Supplementary Note: Sequential mutation of an antibody Fv against an Actinomycete anti-sigma-factor antagonist

The target was an anti-sigma-factor antagonist from Actinomycetes, possibly a single domain of the full protein.
Target sequence: MNSTPSPREPRPRALPDCALLTLPPEIDLGNADDLLAMVVRTLAVEAEYPQVVVLDLTATDFMDSQGVRFVSTLRTRLPATTELRLATAPHGLVARVLRLSGLRRDVPVYDDLLEAVAGRSYVVG
The binder was an antibody Fv, a heavy and a light variable domain.
Starting design, heavy then light: VH: EVKLVESGPELKKPGETVKISCKASGFTFTDFYINWVKQAPGKGLKWMGWIDADTGKPTYADDFKGRFAFSLETSASTAYLQINNLKNEDTATYFCARSQGTDGMLDYWGQGTTLTVSS VL: DIVMTQAPATLSVTPGDRVSLSCRASQSISVLLYWYQQKSHESPRLLLKYVVLPMSGIPSRFSGSGSGSDFTLTINSVEPEDVGMYYCQNYQNTRITFGGGTKLEIK

Structure prediction before any mutation:
Amino acid sequence: MNSTPSPREPRPRALPDCALLTLPPEIDLGNADDLLAMVVRTLAVEAEYPQVVVLDLTATDFMDSQGVRFVSTLRTRLPATTELRLATAPHGLVARVLRLSGLRRDVPVYDDLLEAVAGRSYVVG
Amino acid sequence: EVKLVESGPELKKPGETVKISCKASGFTFTDFYINWVKQAPGKGLKWMGWIDADTGKPTYADDFKGRFAFSLETSASTAYLQINNLKNEDTATYFCARSQGTDGMLDYWGQGTTLTVSS
Amino acid sequence: DIVMTQAPATLSVTPGDRVSLSCRASQSISVLLYWYQQKSHESPRLLLKYVVLPMSGIPSRFSGSGSGSDFTLTINSVEPEDVGMYYCQNYQNTRITFGGGTKLEIK
Repeated sequence: MNSTPSPREPRPRALPDCALLTLPPEIDLGNADDLLAMVVRTLAVEAEYPQVVVLDLTATDFMDSQGVRFVSTLRTRLPATTELRLATAPHGLVARVLRLSGLRRDVPVYDDLLEAVAGRSYVVG
Repeated sequence: EVKLVESGPELKKPGETVKISCKASGFTFTDFYINWVKQAPGKGLKWMGWIDADTGKPTYADDFKGRFAFSLETSASTAYLQINNLKNEDTATYFCARSQGTDGMLDYWGQGTTLTVSS
Repeated sequence: DIVMTQAPATLSVTPGDRVSLSCRASQSISVLLYWYQQKSHESPRLLLKYVVLPMSGIPSRFSGSGSGSDFTLTINSVEPEDVGMYYCQNYQNTRITFGGGTKLEIK
């Protein structure tokens, strides 16, 4: 992203800033739909949506095409004002799957959970 | 506005039973856990456990498996802490606080209920 | 079970001081670590979540840091209103554990 930010809107004062959701060791056809429903329900309990959602995949050892679909579907269901971030173990299968799927183009992926929470890459705005 | 309002102060004698209430408003009660936290006079915070407001299933910290019972009245968005066979060491302020089951964050707290147990 | 140890037990400071409150876990933990402030005769208030993120309305002088088993709450310029108890809290394996607390007071 290279556009110059619009500097001129007032900063939000009281918006929730981050929700962290820990995902199971495997994400596949057997659990992907149930997991999506649980995540959506968890996020819908606040009067305001979080500015950031972090999915913690650092303990997830396996993810197939249904796991990729879960992530892309969640991104679509979240409002435009909510940023979705992923955290994975470095150099693992899940990191490789996300790289090959092309999801990293649209969803930031971190190899450290604290950096995902803190947002170490610059987000202009 | 998220609020947790606890019942008023209690003065009891050893051997009696007390039931403290925590009434929730401003959020979907069944989406959260209601936690109970003990603070003895001049002491720190001690987690007693929680109850899943959706299922009614309680979980107790090890030191609170026994005389302590968590329950709900879901239609009234209210959680209860019952302490049976009261002892002097039960003298404390008892807080309720909400959390989601996924991260253990206690984001909203009741005002606390002071319990005094004395002969 | 995880033991959370806070140090020092008491900090006596002058307004404007930069102070650091230590929270140490008995074993390495994830980022599910929270800081609470409890002023005299009040309920605890959640200050920081996930080690580093201030809650809405928390003054910018409060910041958190650390990883693994060592965590720090920093107040970069103490104000008189900051007097009170500070607790760290971990969540792991469906268990919530508080540290013993650090009392912050003005000299």

Residues were numbered sequentially along each chain. The structures and the binding outcomes were all computed; no measured affinity supports any of them.

In the starting model, the light chain covered a greasy patch of the target. Light V31 (CDR-L1) and light V51 and V52 (CDR-L2) lay against target helix residues L113 and L114, while light Y50 and L53 (CDR-L2) reached target C18 and V117. Light Y50 also packed on target A19 and L20 and hydrogen-bonded to the L20 backbone. Light K49, a framework residue, formed a salt bridge with target D17 and a hydrogen bond to the C18 backbone. The heavy chain held the neighboring edge: D31 and F32 (CDR-H1) against target V45, D54 (CDR-H2) in a salt bridge with target R41, and Q100 (CDR-H3) hydrogen-bonded to the T42 backbone. Each design below was compared with the working design, the best found up to that point.

1. The first design carried light V51T, in CDR-L2. Following this mutation, the target was predicted to be bound about as well as by the working design, which was retained. V51 had packed on target L114, and T51 still did, although the modelled pose shifted. Threonine is close to valine in size, which may be why the contact survived the added hydroxyl.

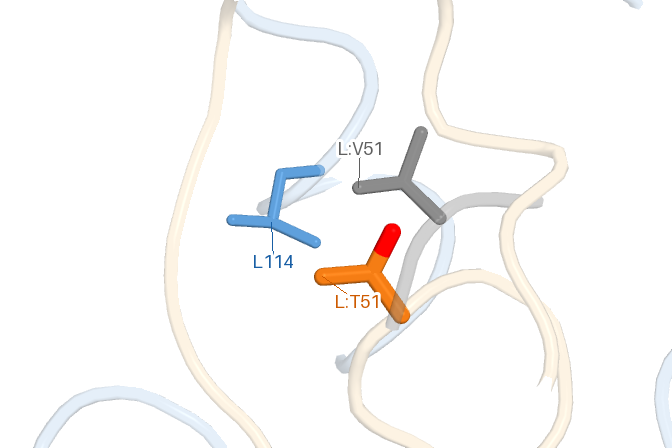
Close-up of light V51T, with the old side chain in gray, the new one in orange and target residue L114 in blue. Only one of the repeated predictions is pictured each time, with dashes for its possible hydrogen bonds; the text goes by what most predictions agree on, which may be fewer bonds.

2. The second design combined heavy T102A (CDR-H3) with light S56T (CDR-L2). In this variant, the interaction with the target was predicted to be weakened, and the working design stayed in place. Heavy T102 had made only marginal contact with target L20 and L21, and A102 made no lasting contact. Light residue 56 had no steady contact before or after. The smaller alanine probably left less to touch the leucines, but the two mutations were not separated.

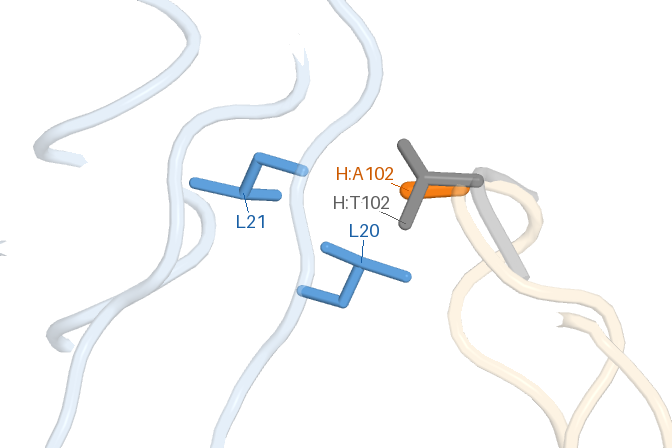
Close-up of heavy T102A, with target residues L20 and L21.

3. Heavy D31E, in CDR-H1, was assessed next; the binder was predicted to perform about like the working design, which was kept. D31 had packed on target V45. That packing was not seen for E31, whose negative charge instead lay near that of target E46. Acid replaced acid, so the chemistry changed little, which may explain the similar ranking.

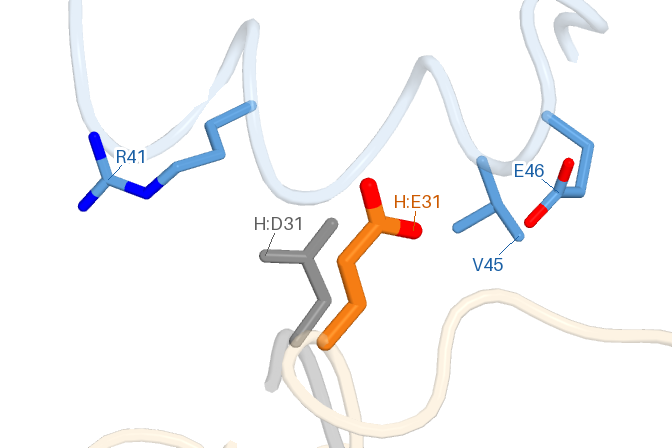
Close-up of heavy D31E, with target residues R41, V45 and E46.

4. The fourth design paired heavy Q100T (CDR-H3) with light L32N (CDR-L1). Following these mutations, the target was predicted to be bound far worse than by the working design, which was retained. Heavy Q100 had used its side chain to hydrogen-bond to the backbone of target T42, and light L32 had grazed target L20. The new model was too uncertain for its contacts to be read, so the loss cannot be assigned to either change.

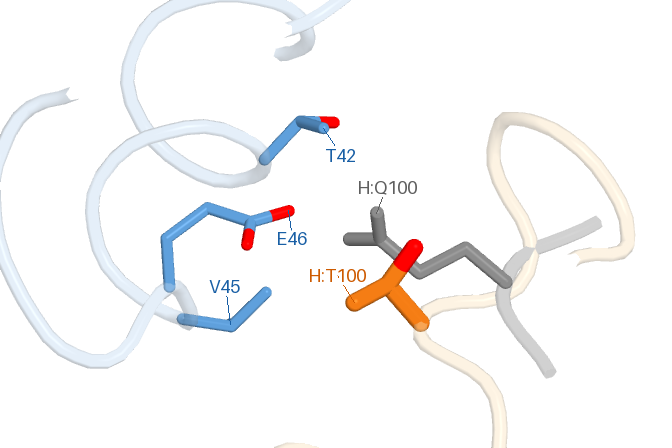
Close-up of heavy Q100T, with target residues T42, V45 and E46.

5. Heavy P58T (CDR-H2) and heavy D107K (CDR-H3) were introduced together. In this variant, the interaction with the target was predicted to be about equally strong, and the working design did not change. Neither position had a steady target contact before or after mutation, even though D107K reversed a charge. Both residues probably lay too far from the target to matter much.

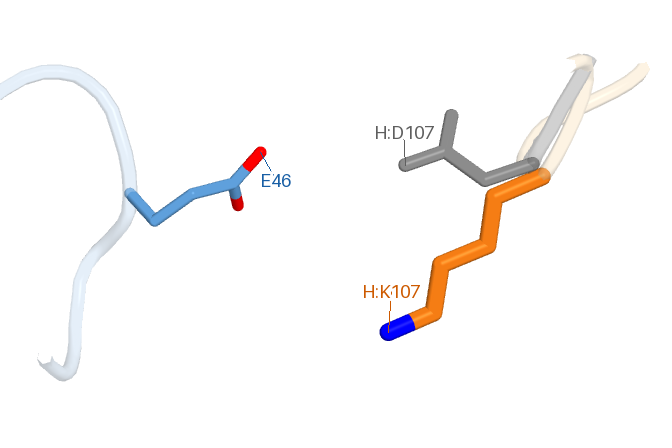
Close-up of heavy D107K, with target residue E46.

6. Heavy G101N (CDR-H3) and light V31I (CDR-L1) were assessed together; the binder was predicted to outperform the working design and replaced it. Light V31 had packed on target L113 and L114; I31 kept both and added L20 and V117. Heavy N101 made no steady contact, but its neighbor T102 now packed on target T42. The longer isoleucine plausibly filled the greasy patch better, though the pair was not tested apart.

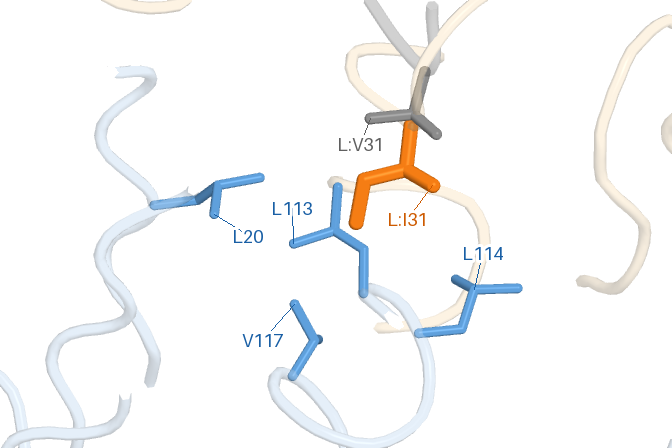
Close-up of light V31I, with target residues L20, L113, L114 and V117.

7. The next design carried heavy D31H, in CDR-H1. Following this mutation, the target was predicted to be bound about as well as by the working design, which was kept. D31 had packed on target V45, whereas H31 scarcely reached it, and heavy T102 lost its packing on target T42. These losses did not register in the ranking, and the contacts do not show what offset them.

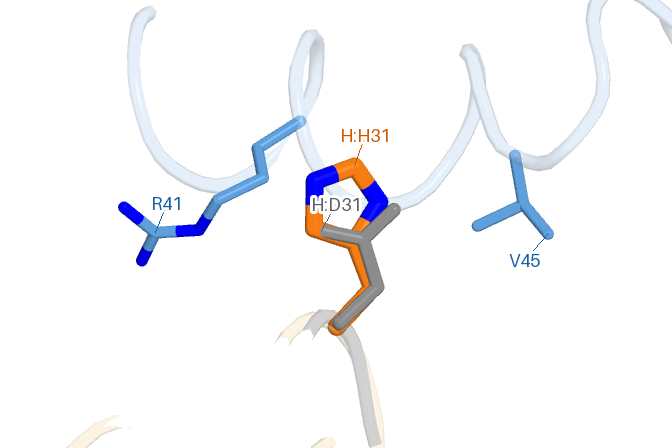
Close-up of heavy D31H, with target residues R41 and V45.

8. Heavy N101E and heavy T102Y, neighbors in CDR-H3, were introduced together. In this variant, the interaction with the target was predicted to be strengthened, and it became the working design. T102 had packed on target L21 and T42; Y102 held both and added L20. E101 made no steady contact. The gain came despite the loss of the heavy D54 salt bridge with target R41 and the heavy Q100 hydrogen bond to the T42 backbone. The large aromatic ring probably compensated by covering more surface, although E101 may have contributed.

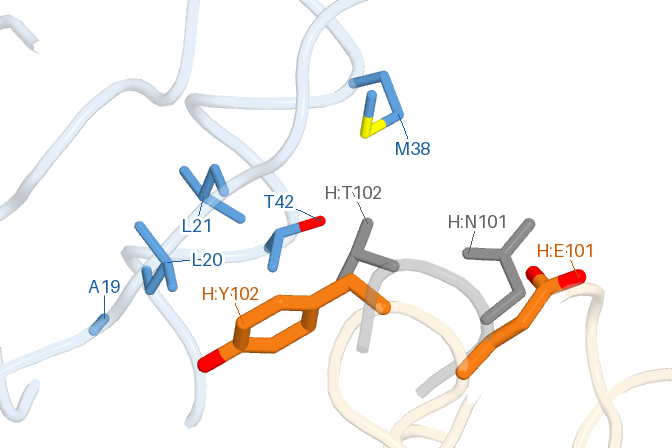
Close-up of heavy T102Y and heavy N101E, with target residues A19, L20, L21, M38 and T42.

9. Heavy T28P (CDR-H1) and light L53S (CDR-L2) were assessed together; the binder was predicted to fall far short of the working design, which was retained. Light L53 had packed on target L15, C18 and V117, and heavy T28 had brushed target E46. No reliable arrangement emerged from the new model. Small, polar serine is a poor substitute for leucine among nonpolar neighbors, but the proline could also have been responsible.

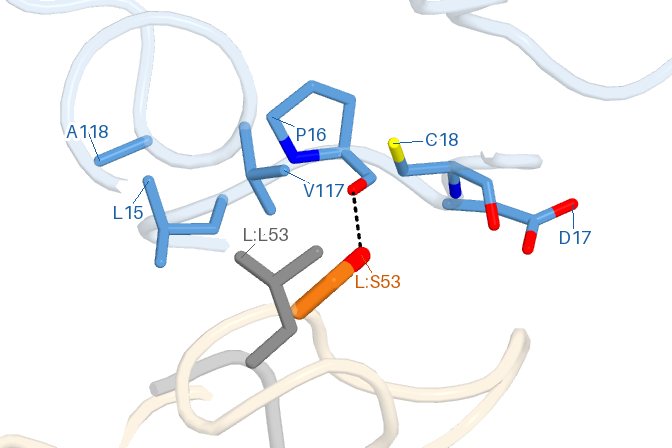
Close-up of light L53S, with target residues L15, P16, D17, C18, V117 and A118.

10. The tenth design combined light S30A (CDR-L1) with light L53V (CDR-L2). Following these mutations, the target was predicted to be bound far worse than by the working design, which stayed in place. V53 kept its packing on target C18 but lost L15 and V117. S30 had only skimmed target D56 and L113, and A30 touched nothing steadily. Light V52 gained packing on target L15, while heavy Y102 lost L20. Valine is shorter than leucine and may not have filled the same space, with the caveat that S30A was also present.

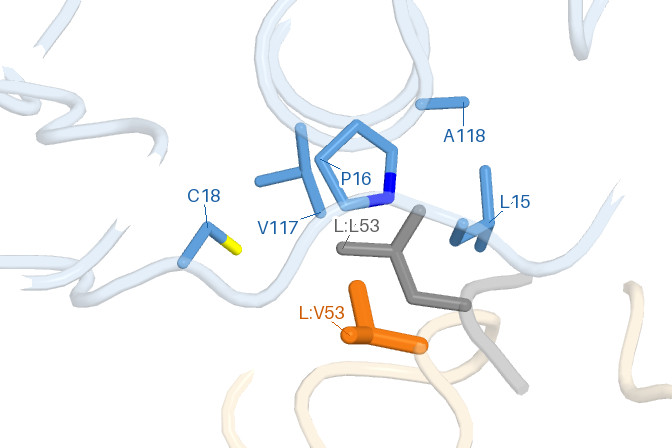
Close-up of light L53V, with target residues L15, P16, C18, V117 and A118.

11. Heavy T28F (CDR-H1) and light L32V (CDR-L1) came next as a pair. In this variant, the interaction with the target was predicted to be largely preserved, and the working design was kept. Heavy F28 packed on target E46 and hydrogen-bonded to it through its own backbone, where T28 had made only slight contact. Light V32 still grazed target L20 but no longer T22. The pose shifted: heavy Y102 exchanged packing on L20 for A19, and light Y50 lost A19. Gains and losses may simply have balanced.

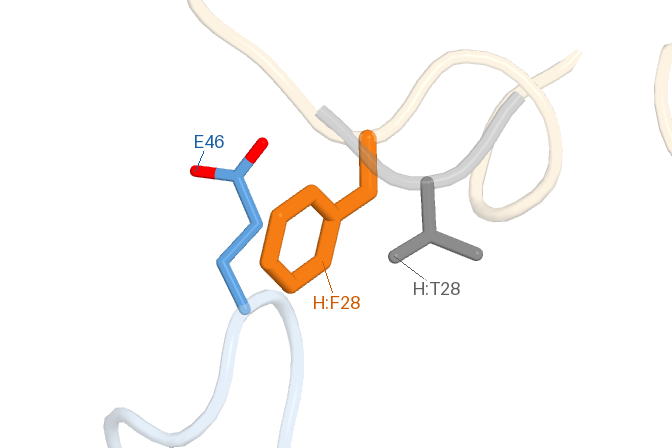
Close-up of heavy T28F, with target residue E46.

12. Heavy F27L, in CDR-H1, was assessed alone; the binder was predicted to perform about like the working design, which was retained. Both F27 and L27 met target E46 only in passing. With so little contact at stake, exchanging one nonpolar side chain for another probably had little to disturb.

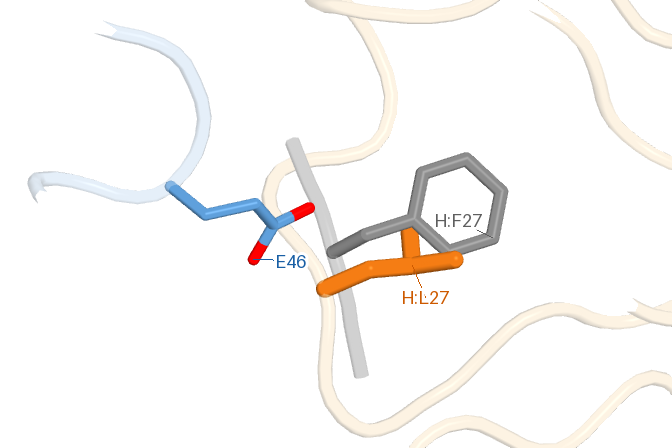
Close-up of heavy F27L, with target residue E46.

13. This design carried heavy Y102T (CDR-H3) and light I31V (CDR-L1). Following these mutations, the target was predicted to be bound far worse than by the working design, which was kept. Heavy T102 held only target L21, losing L20 and T42, and light V31 held L113 and L114 but lost L20 and V117. Both side chains became smaller, which likely uncovered part of the greasy patch; the share owed to each is unknown.

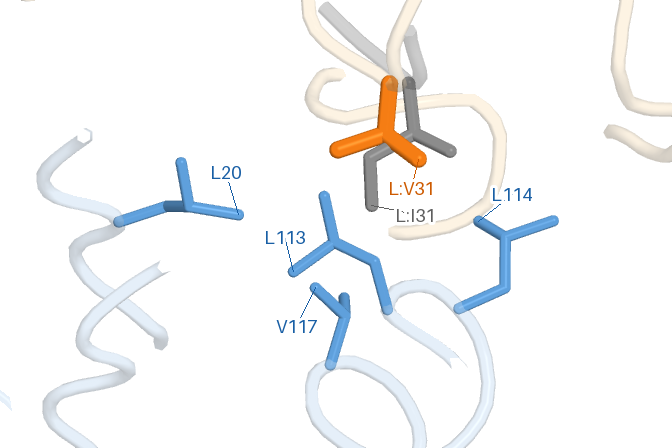
Close-up of light I31V, with target residues L20, L113, L114 and V117.

14. Heavy D31V (CDR-H1) was combined with light L53S (CDR-L2). In this variant, the interaction with the target was predicted to be greatly weakened, and the working design was unchanged. Heavy V31 packed on target R41 as well as V45, so contact there did not shrink. Light S53, by contrast, only skimmed target L15, P16, C18 and V117, where L53 had packed firmly on L15, C18 and V117. The loss of nonpolar bulk at light 53 is the likelier cause, but it was not isolated.

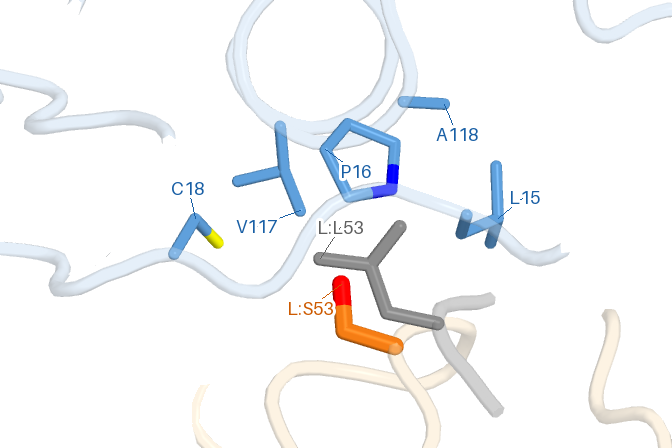
Close-up of light L53S, with target residues L15, P16, C18, V117 and A118.

15. Light V52M and light L53F, adjacent in CDR-L2, were assessed together; the binder was predicted to do far worse than the working design, which was retained. M52 kept target L114 and added P12. F53 packed on P12, L15, V117 and A118 but gave up C18. Elsewhere, heavy Y102 lost L20, light I31 lost V117 and light K49 lost its hydrogen bond to the C18 backbone. The larger side chains may have displaced established contacts even as they made new ones.

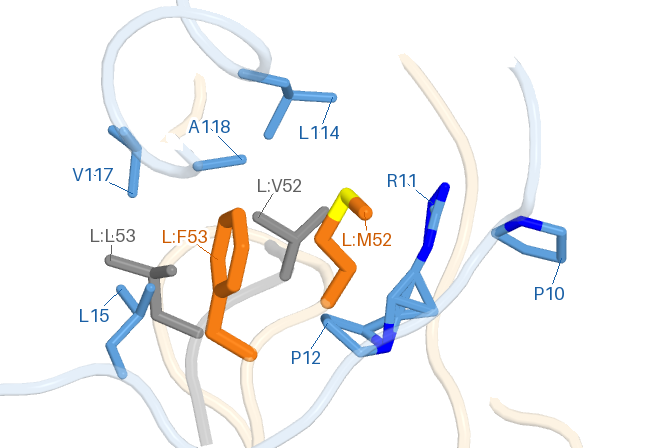
Close-up of light L53F and light V52M, with target residues P10, R11, P12, L15, L114, V117 and A118.

16. The last design carried light K49Y, a framework mutation. Following it, the target was predicted to be bound better than by the working design, which it replaced. K49 had paired with the charge of target D17 and hydrogen-bonded to the C18 backbone. Y49 gave up the salt bridge, packed on target P16 and C18, and hydrogen-bonded to the backbone of D17 and C18. On the heavy chain, F32 gained packing on L15, M105 gained packing on P16, and R98 gained a hydrogen bond to the A14 backbone. Tyrosine suits this spot plausibly because it offers both an aromatic ring and a polar hydroxyl.

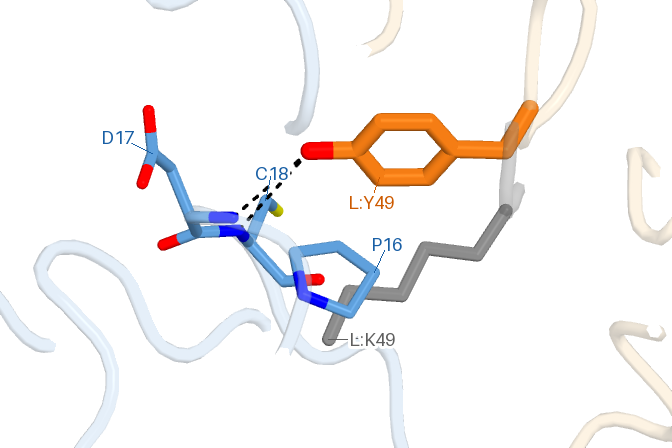
Close-up of light K49Y, with target residues P16, D17 and C18.

The design from the sixteenth trial was the overall best, predicted to bind far better than the starting design. It carried heavy G101E and T102Y and light V31I and K49Y.
Final design, heavy then light: VH: EVKLVESGPELKKPGETVKISCKASGFTFTDFYINWVKQAPGKGLKWMGWIDADTGKPTYADDFKGRFAFSLETSASTAYLQINNLKNEDTATYFCARSQEYDGMLDYWGQGTTLTVSS VL: DIVMTQAPATLSVTPGDRVSLSCRASQSISILLYWYQQKSHESPRLLLYYVVLPMSGIPSRFSGSGSGSDFTLTINSVEPEDVGMYYCQNYQNTRITFGGGTKLEIK

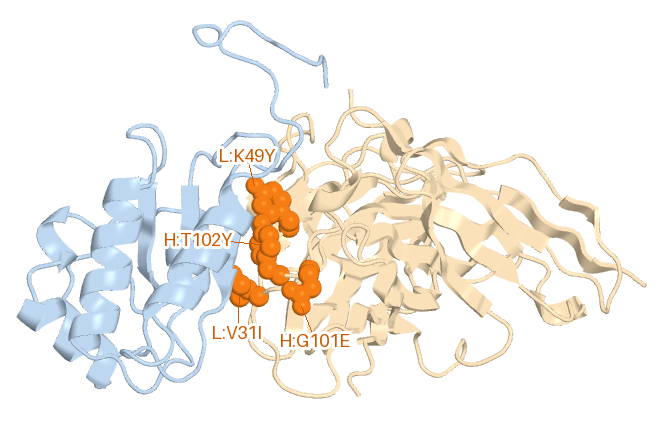
The whole final complex, with the target in pale blue, the binder in pale orange and the side chains that differ from the start as orange spheres.

Overall, the predictions favor a binder that covers the target's nonpolar patch, formed by C18, A19, L20, L113, L114 and V117, with closely fitted side chains. At light 31, isoleucine was favored over valine, and at heavy 102, a large aromatic over threonine or alanine, though always alongside other mutations. Light 53 appears to need leucine: serine, valine and phenylalanine each accompanied a large predicted loss, again never alone. Light 49 gives the clearest lesson, since tyrosine was tested by itself and was favored over lysine beside P16, D17 and C18.

The edge near V45 and E46 seems more forgiving. Heavy 31 tolerated glutamate and histidine, and heavy 27 tolerated leucine. Because E46 is acidic, further negative charge nearby offers no evident advantage. The predictions advise against trimming or enlarging light L53, and against shrinking light I31 or heavy Y102. Heavy Q100T with light L32N, and heavy T28P, also call for caution, although their separate effects remain unresolved.